# Editing a minibinder against a HicB family antitoxin

The binder covered a patch of strands, neighbouring loops and one helix face on its target, a type II toxin-antitoxin system HicB family antitoxin from Hyphomicrobiales.

Target sequence: MFYRYFATLQDDPDGGIIVTFDDVPEAITAGETREEALSNAREALALALRGILQAGRSLPQPVSSAGVPVALDADVAAKLALISAFRDSGITKSELARQLGKSENEARRLLDPDHPSKIGPLQDALRALGMEIEVAVRRAA

Starting binder, 72 residues: MRERLSKDELKRELERLAKEIKAARAAAEIFLSLLSKKRSKKAAELFVERMKKAFPESAEELVKLFDRYLEQ

The two are predicted to dock like this:
């Protein structure tokens, strides 16, 4: 799964730009300029996807390709990917902790959408679940 | 006739409510982030419209608050 969603930008009657995501209805923001609006969109997207997981829902698939591509920060995407893969695996937090050689508290923090984690531990946990991260870099829009 | 709730039925209803509360909190965080960036009547209206559709039970209380904010 790619952690890249397409944003729709439209003129705001109050001045500036409104940003929405067809695939992530919860992600709505605005800015005075295009650059500000897209920077805010990355933050709103991260908040919305985190909230979807906190509500016990699956992440929406990025099926729309209309508009401006917005990519999540790598550590944010890895966190969301880990939580999703863990839920799909059906194993317990204790079992994940055992596989990683970590405490249950450490595993809980890795799986907590509100707790920041470094990409190394996130990557190790994904591998324990049979998943690998691939990285692509593009010129920013 | 209203049947008595079993312990298991109560547990399931509490778990459902807990998920709805988490969804409402997440929606509020997004709207608070929007407010901190820009006052936009259109963006607020879009947010309310989408939240009503996605979280109908949790969104009604938030919509009442948002409607009062938009009336300023």

The binder's second helix lay against target Leu47, Ala48 and Gly51, and its third covered target Ile18 and Ile28 on the strands. The connecting loop reached target Asp12. Every structure and binding effect described here was computed, not measured.

## 1. Lys38→Pro + Phe55→Pro

Binder Lys38 formed a salt bridge with target Asp12, hydrogen-bonded to the Gly15 backbone and rested against Ala30, Gly31 and Glu32. Binder Phe55 grazed target Glu26 and Arg57.

Predicted affinity hardly moved, and the starting design stayed. Pro38 touched only target Glu32, and Pro55 made no lasting contact, suggesting that the lysine's polar bonds were dispensable here.

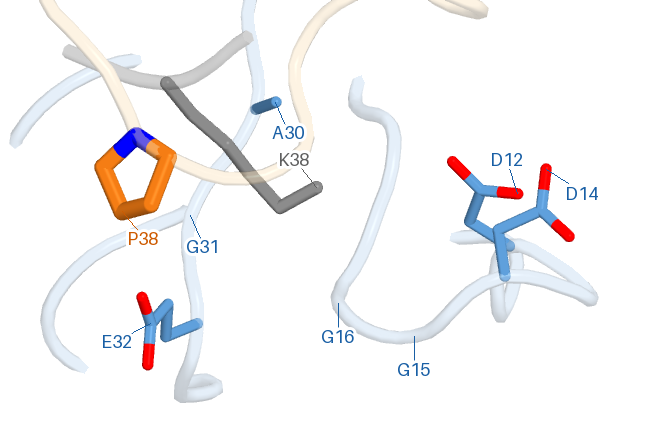
Lys38→Pro near target Asp12, Gly15 and Glu32, with the old side chain gray, the new one orange and target residues blue. The close-ups each come from a single predicted structure, whose polar contacts are dashed; the text counts only contacts that most of the models share.

## 2. Lys22→Pro + Glu29→Arg

In the second helix, binder Lys22 leaned on target Gln54, and binder Glu29 paired with target Arg50.

The mutant was superior by the score and became the best design so far. Pro22 only brushed target Ala55, whereas Arg29 lay against target Leu47, hydrogen-bonded to Gln54 and formed a salt bridge with Asp114. Arginine's reach and charge may explain the gain, though neither edit was tested alone.

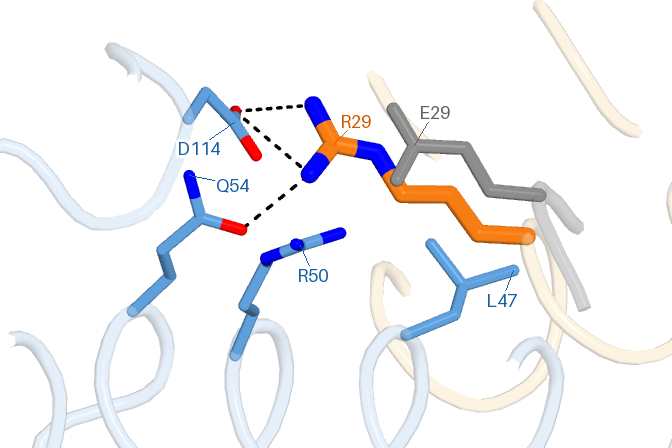
Glu29→Arg among target Leu47, Arg50, Gln54 and Asp114.

## 3. Leu34→Tyr + Lys38→Asp + Ser40→Ala + Phe55→Leu

Binder Leu34 touched target Thr29, binder Lys38 and Ser40 both bonded to target Asp12, and binder Phe55 rested on target Glu26 and Arg57.

Predicted affinity fell sharply, and the edits were dropped. The binder could not be placed reliably, so its new contacts were unknown. Repulsion between the introduced aspartate and target Asp12 was one possible cause.

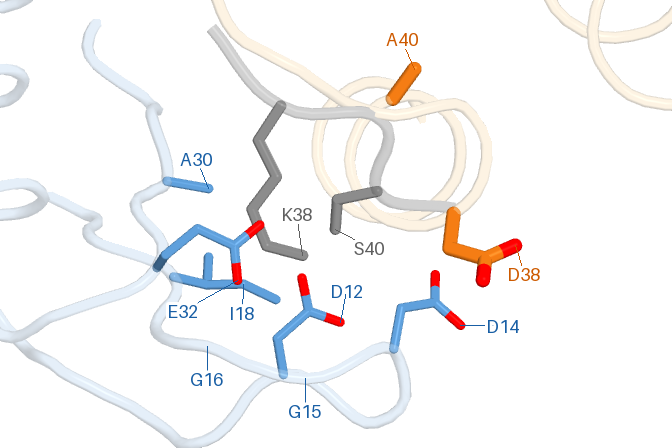
Lys38→Asp + Ser40→Ala, overlaid on the earlier design's pose, near target Asp12 and Gly15.

## 4. Arg29→Tyr + Lys38→Ser

Binder Arg29 engaged target Leu47, Gln54 and Asp114, while binder Lys38 held target Asp12 and Gly15.

The mutant was about level by the score and was not adopted. Tyr29 kept only target Leu47, and Ser38 skimmed target Ala30. Apparently neither salt bridge was essential.

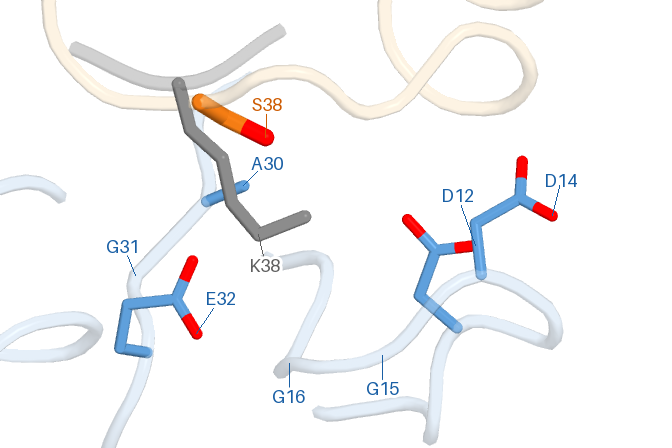
Lys38→Ser beside target Asp12, Gly15 and Ala30.

## 5. Ile30→Val + Leu46→Ile

Binder Ile30 sat among target Glu26, Ala44, Leu47 and Ala48. In the third helix, binder Leu46 scarcely reached the target's strands.

Predicted affinity increased, and both edits were carried forward. Val30 gave up target Ala44 but added Ala27 and Ile28, while Ile46 settled on target Ile18 and Ile28. Binder Ala26 also gained contacts. The smaller valine may have let the helix sit closer, but either edit could have been responsible.

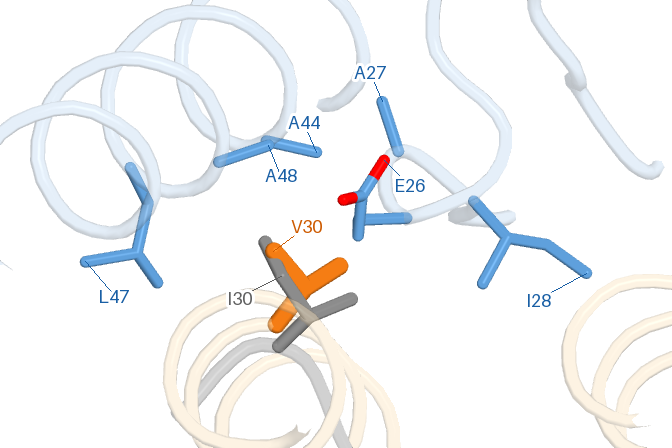
Ile30→Val among target Glu26, Ile28, Leu47 and Ala48.

## 6. Pro22→Leu + Ala43→Leu

Binder Pro22 rested on target Ala55, and binder Ala43, in the third helix, faced target Ile18.

The pair was predicted to destabilize the complex greatly and was discarded. No trustworthy arrangement of the chains emerged. Leucine may have been too bulky for the space alanine occupied over the strands.

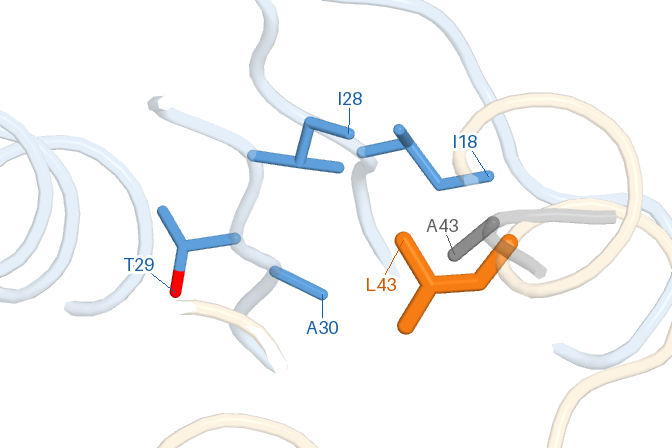
Ala43→Leu near target Ile18, Ile28 and Ala30.

## 7. Ala23→His + Leu34→Phe

Along the second helix, binder Ala23 grazed target Arg57, and binder Leu34 lay on target Thr29 and Ala30.

This mutant was far inferior by the score and was set aside. Both new residues kept the same partners, so the contacts did not explain the loss.

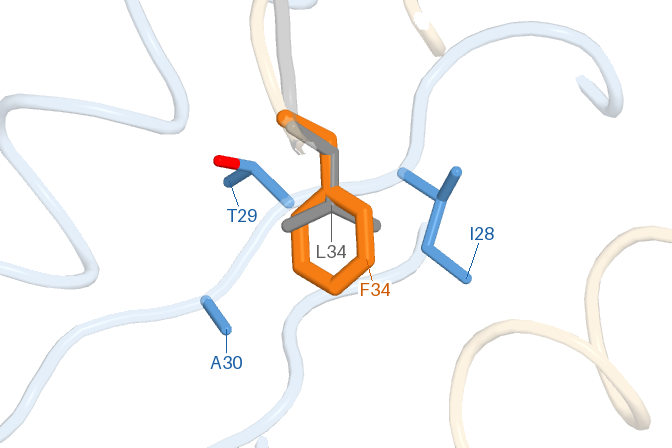
Leu34→Phe beside target Ile28, Thr29 and Ala30.

## 8. Lys37→Ile

At the end of the second helix, binder Lys37 touched target Asn40 and formed a salt bridge with Glu43.

Predicted affinity rose markedly, making this the best design so far. Ile37 retained target Asn40 without the salt bridge, and binder Leu34 gained target Ile28. A compact hydrophobic side chain probably suited this spot better than a flexible charge, which is costly to withdraw from water.

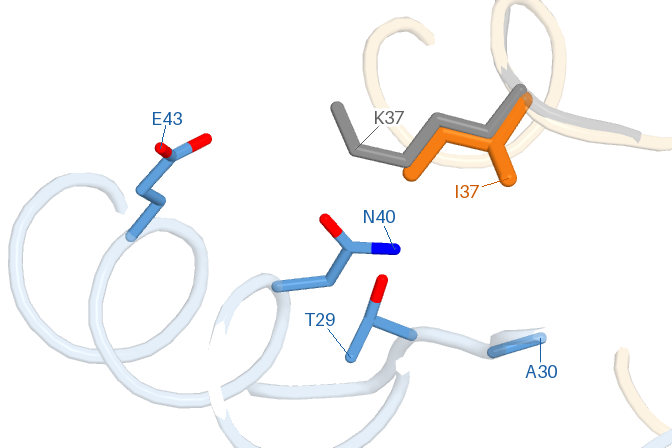
Lys37→Ile near target Thr29, Asn40 and Glu43.

## 9. Ala26→Gly + Ser40→Ala

Binder Ala26 nestled against target Glu26, Gly51 and Ile52. In the loop, binder Ser40 hydrogen-bonded to target Asp12.

Together the edits were expected to hurt badly, and neither was kept. Gly26 made only glancing contacts, Ala40 had no steady partner, and binder Val30 and Leu34 both lost target Ile28. Removing either the methyl group or the hydroxyl could have loosened the fit.

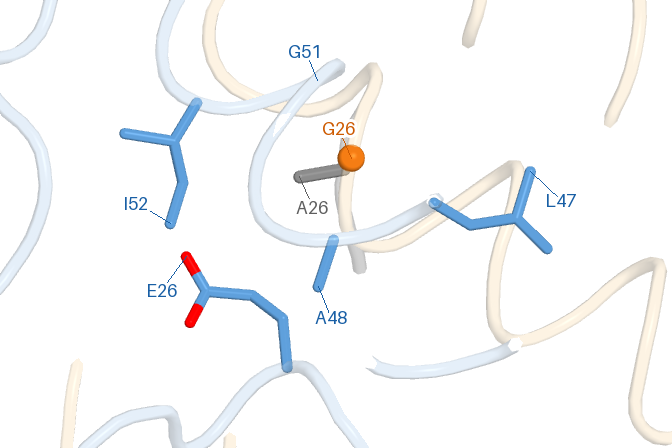
Ala26→Gly facing target Glu26, Gly51 and Ile52.

## 10. Arg4→Asn + Ala23→Glu + Phe31→Tyr + Glu71→Gly

Of these binder residues, only Phe31 in the second helix reached the target, lightly touching Ile28.

The set was predicted to stabilize the complex, and all four edits entered the best design so far. Tyr31 sat more firmly on target Ile28, while the others still lacked steady contacts. Better coverage of that hydrophobic residue was a plausible reason, though no mutant isolated it.

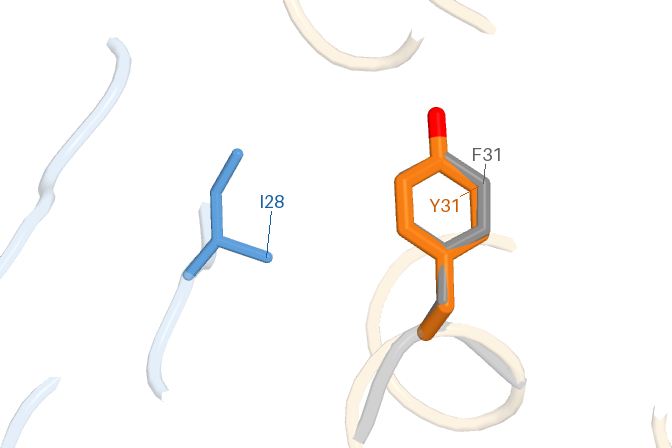
Phe31→Tyr beside target Ile28.

## 11. Arg25→Asn + Arg29→Lys + Ala43→Leu + Phe47→Ile

Binder Arg25 brushed target Gln54, and binder Arg29 engaged target Leu47, Gln54 and Asp114. Binder Ala43 and Phe47 covered target Ile18 and Ile28, respectively.

Predicted affinity decreased steeply, and the mutant was rejected. Lys29 preserved the polar bonds, and Leu43 and Ile47 kept their partners. However, binder Leu34, Ile37 and Lys38 lost target Ala30, Asn40 and Asp12, respectively. Extra bulk at binder position 43 may have displaced that stretch, consistent with mutant 6.

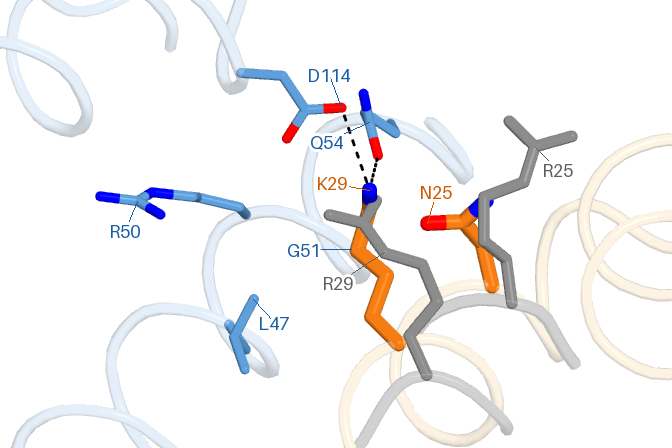
Arg25→Asn + Arg29→Lys near target Gly51, Gln54 and Asp114.

## 12. Arg25→Phe

Binder Arg25, in the second helix, made only a marginal contact with target Gln54.

The mutant was inferior by the score, so arginine stayed. Phe25 lay against target Gly51 and Gln54, while binder Met51 lost target Glu26. The ring may have gained too little on this partly polar surface to offset a shift elsewhere.

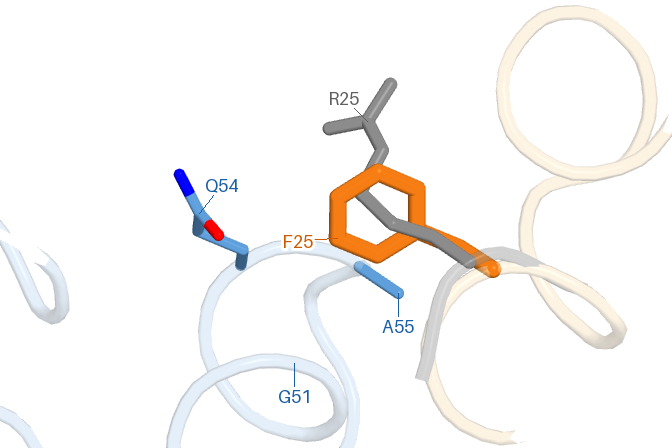
Arg25→Phe beside target Gly51, Gln54 and Ala55.

## 13. Pro22→Tyr + Ala26→Tyr + Lys41→Arg + Met51→Ile

Binder Pro22 skimmed target Ala55, and binder Ala26 sat on target Gly51 and Ile52. In the binder's third helix, Lys41 had no steady partner and Met51 covered target Pro25 and Glu26.

Predicted affinity fell a long way, and the edits were dropped. Tyr22, Tyr26 and Arg41 hydrogen-bonded to target Gln54, Asp114 and Asp14, respectively. Yet Ile51 lost contact, and binder Ala27, Val30 and Phe55 each lost a partner at target Pro25 or Glu26. The new bonds apparently could not replace that packing.

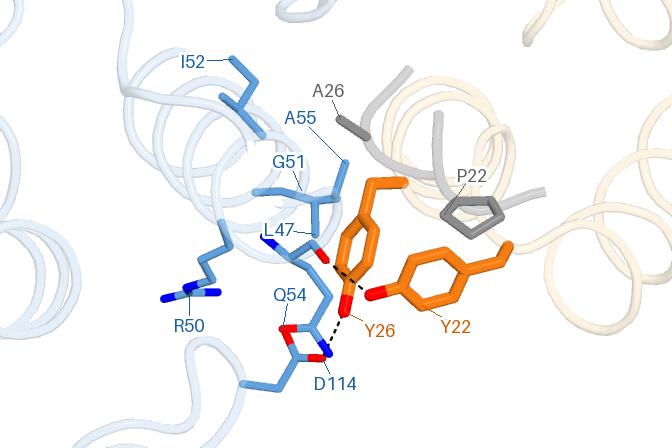
Pro22→Tyr + Ala26→Tyr near target Gly51, Gln54 and Asp114.

## 14. Ala26→Gly

Binder Ala26 still rested against target Gly51 and Ile52.

Predicted affinity was essentially unchanged, and alanine was retained. Gly26 just reached target Gly51, and binder Val30 lost target Glu26. This tolerance pointed to Ser40→Ala, or the combination, as the problem in mutant 9, although the surrounding sequence had since changed.

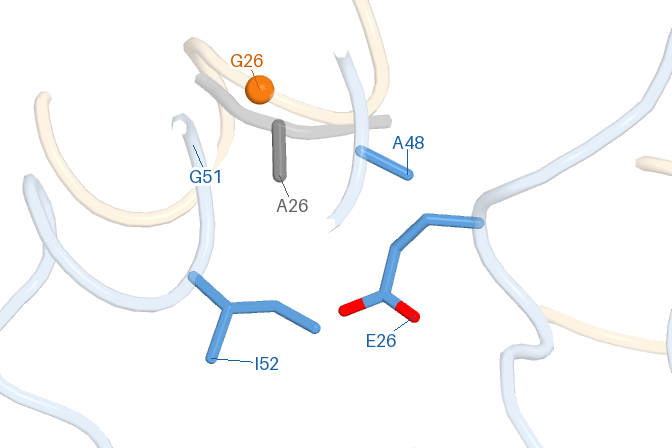
Ala26→Gly near target Ala48, Gly51 and Ile52.

## 15. Val30→Ala + Lys38→Gln + Ala54→Ile + Phe55→Gly

Binder Val30 filled the space between target Glu26, Ala27, Ile28, Leu47 and Ala48. Binder Lys38 held target Asp12 and Gly15, while binder Ala54 and Phe55 covered target Pro25.

The combination was expected to hurt severely and was not kept. Ala30 of the binder retained only faint contacts, Gln38 and Gly55 had no lasting ones, and Ile54 stayed on target Pro25. Since other replacements of Lys38 had been tolerated, underfilling the valine's site seemed a likelier contributor.

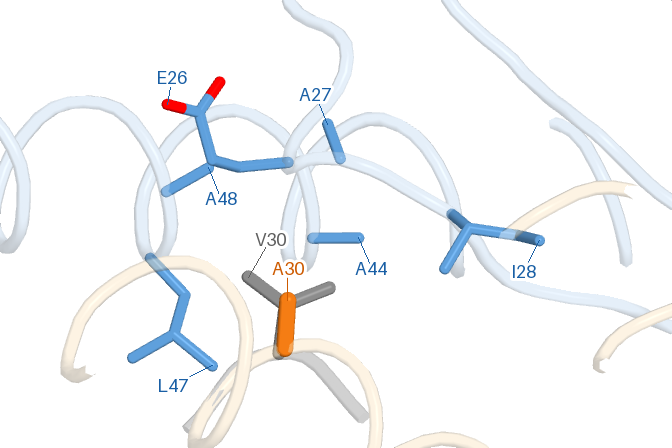
Val30→Ala among target Glu26, Ile28 and Leu47.

## 16. Lys42→Gln

Early in the third helix, binder Lys42 lay along target Pro13 and Ile18.

The edit was predicted to leave the complex about as stable, and lysine remained. Gln42 kept both partners, suggesting that the side chain's carbon stem mattered more than its charge.

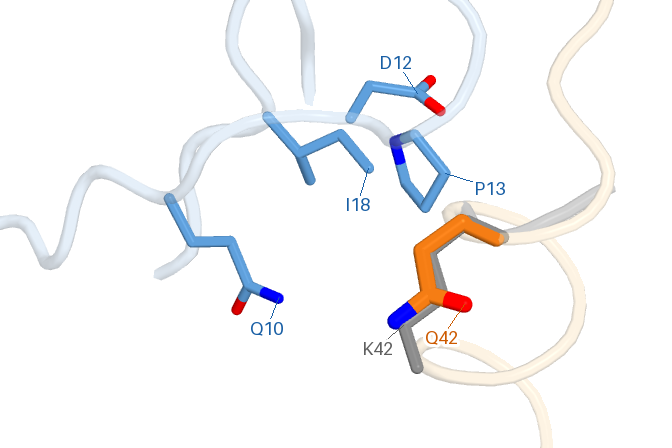
Lys42→Gln beside target Pro13 and Ile18.

## The final design and what the target favors

Mutant 10 was the overall best, far superior to the start by the score, with a confidently predicted interface. It carried Arg4→Asn + Lys22→Pro + Ala23→Glu + Glu29→Arg + Ile30→Val + Phe31→Tyr + Lys37→Ile + Leu46→Ile + Glu71→Gly.

Final binder: MRENLSKDELKRELERLAKEIPEARAAARVYLSLLSIKRSKKAAEIFVERMKKAFPESAEELVKLFDRYLGQ

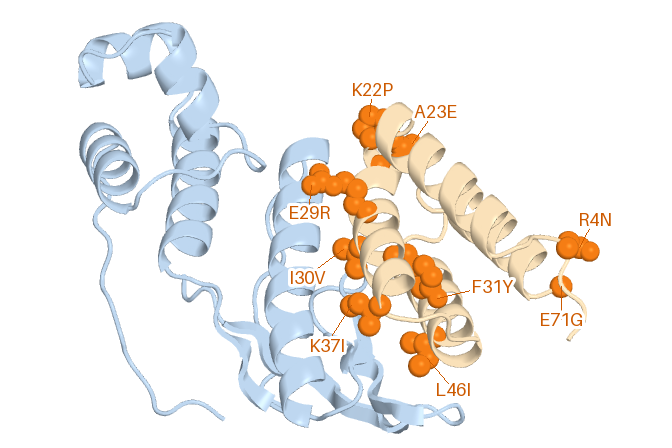
The final complex, with the target pale blue, the binder pale orange and side chains that differ from the start as orange spheres.

The predictions favor closely fitted hydrophobic packing around target Ile28, supplied by binder Val30, Tyr31, Leu34, Ile46 and Phe47. They most clearly favor isoleucine over lysine at binder position 37, facing target Asn40. They also appear to prefer a small residue at binder position 26 against target Gly51, methionine at binder position 51 over target Pro25 and Glu26, and serine at binder position 40 bonding to target Asp12. Binder Arg29 suits target Gln54 and Asp114, but the charges at binder positions 29, 38 and 42 seem replaceable.

The predictions disfavor phenylalanine at binder position 25. On the weaker evidence of combined edits, they also argue against giving the binder an aromatic ring at 34, leucine at 43, or a side chain as small as alanine at 30.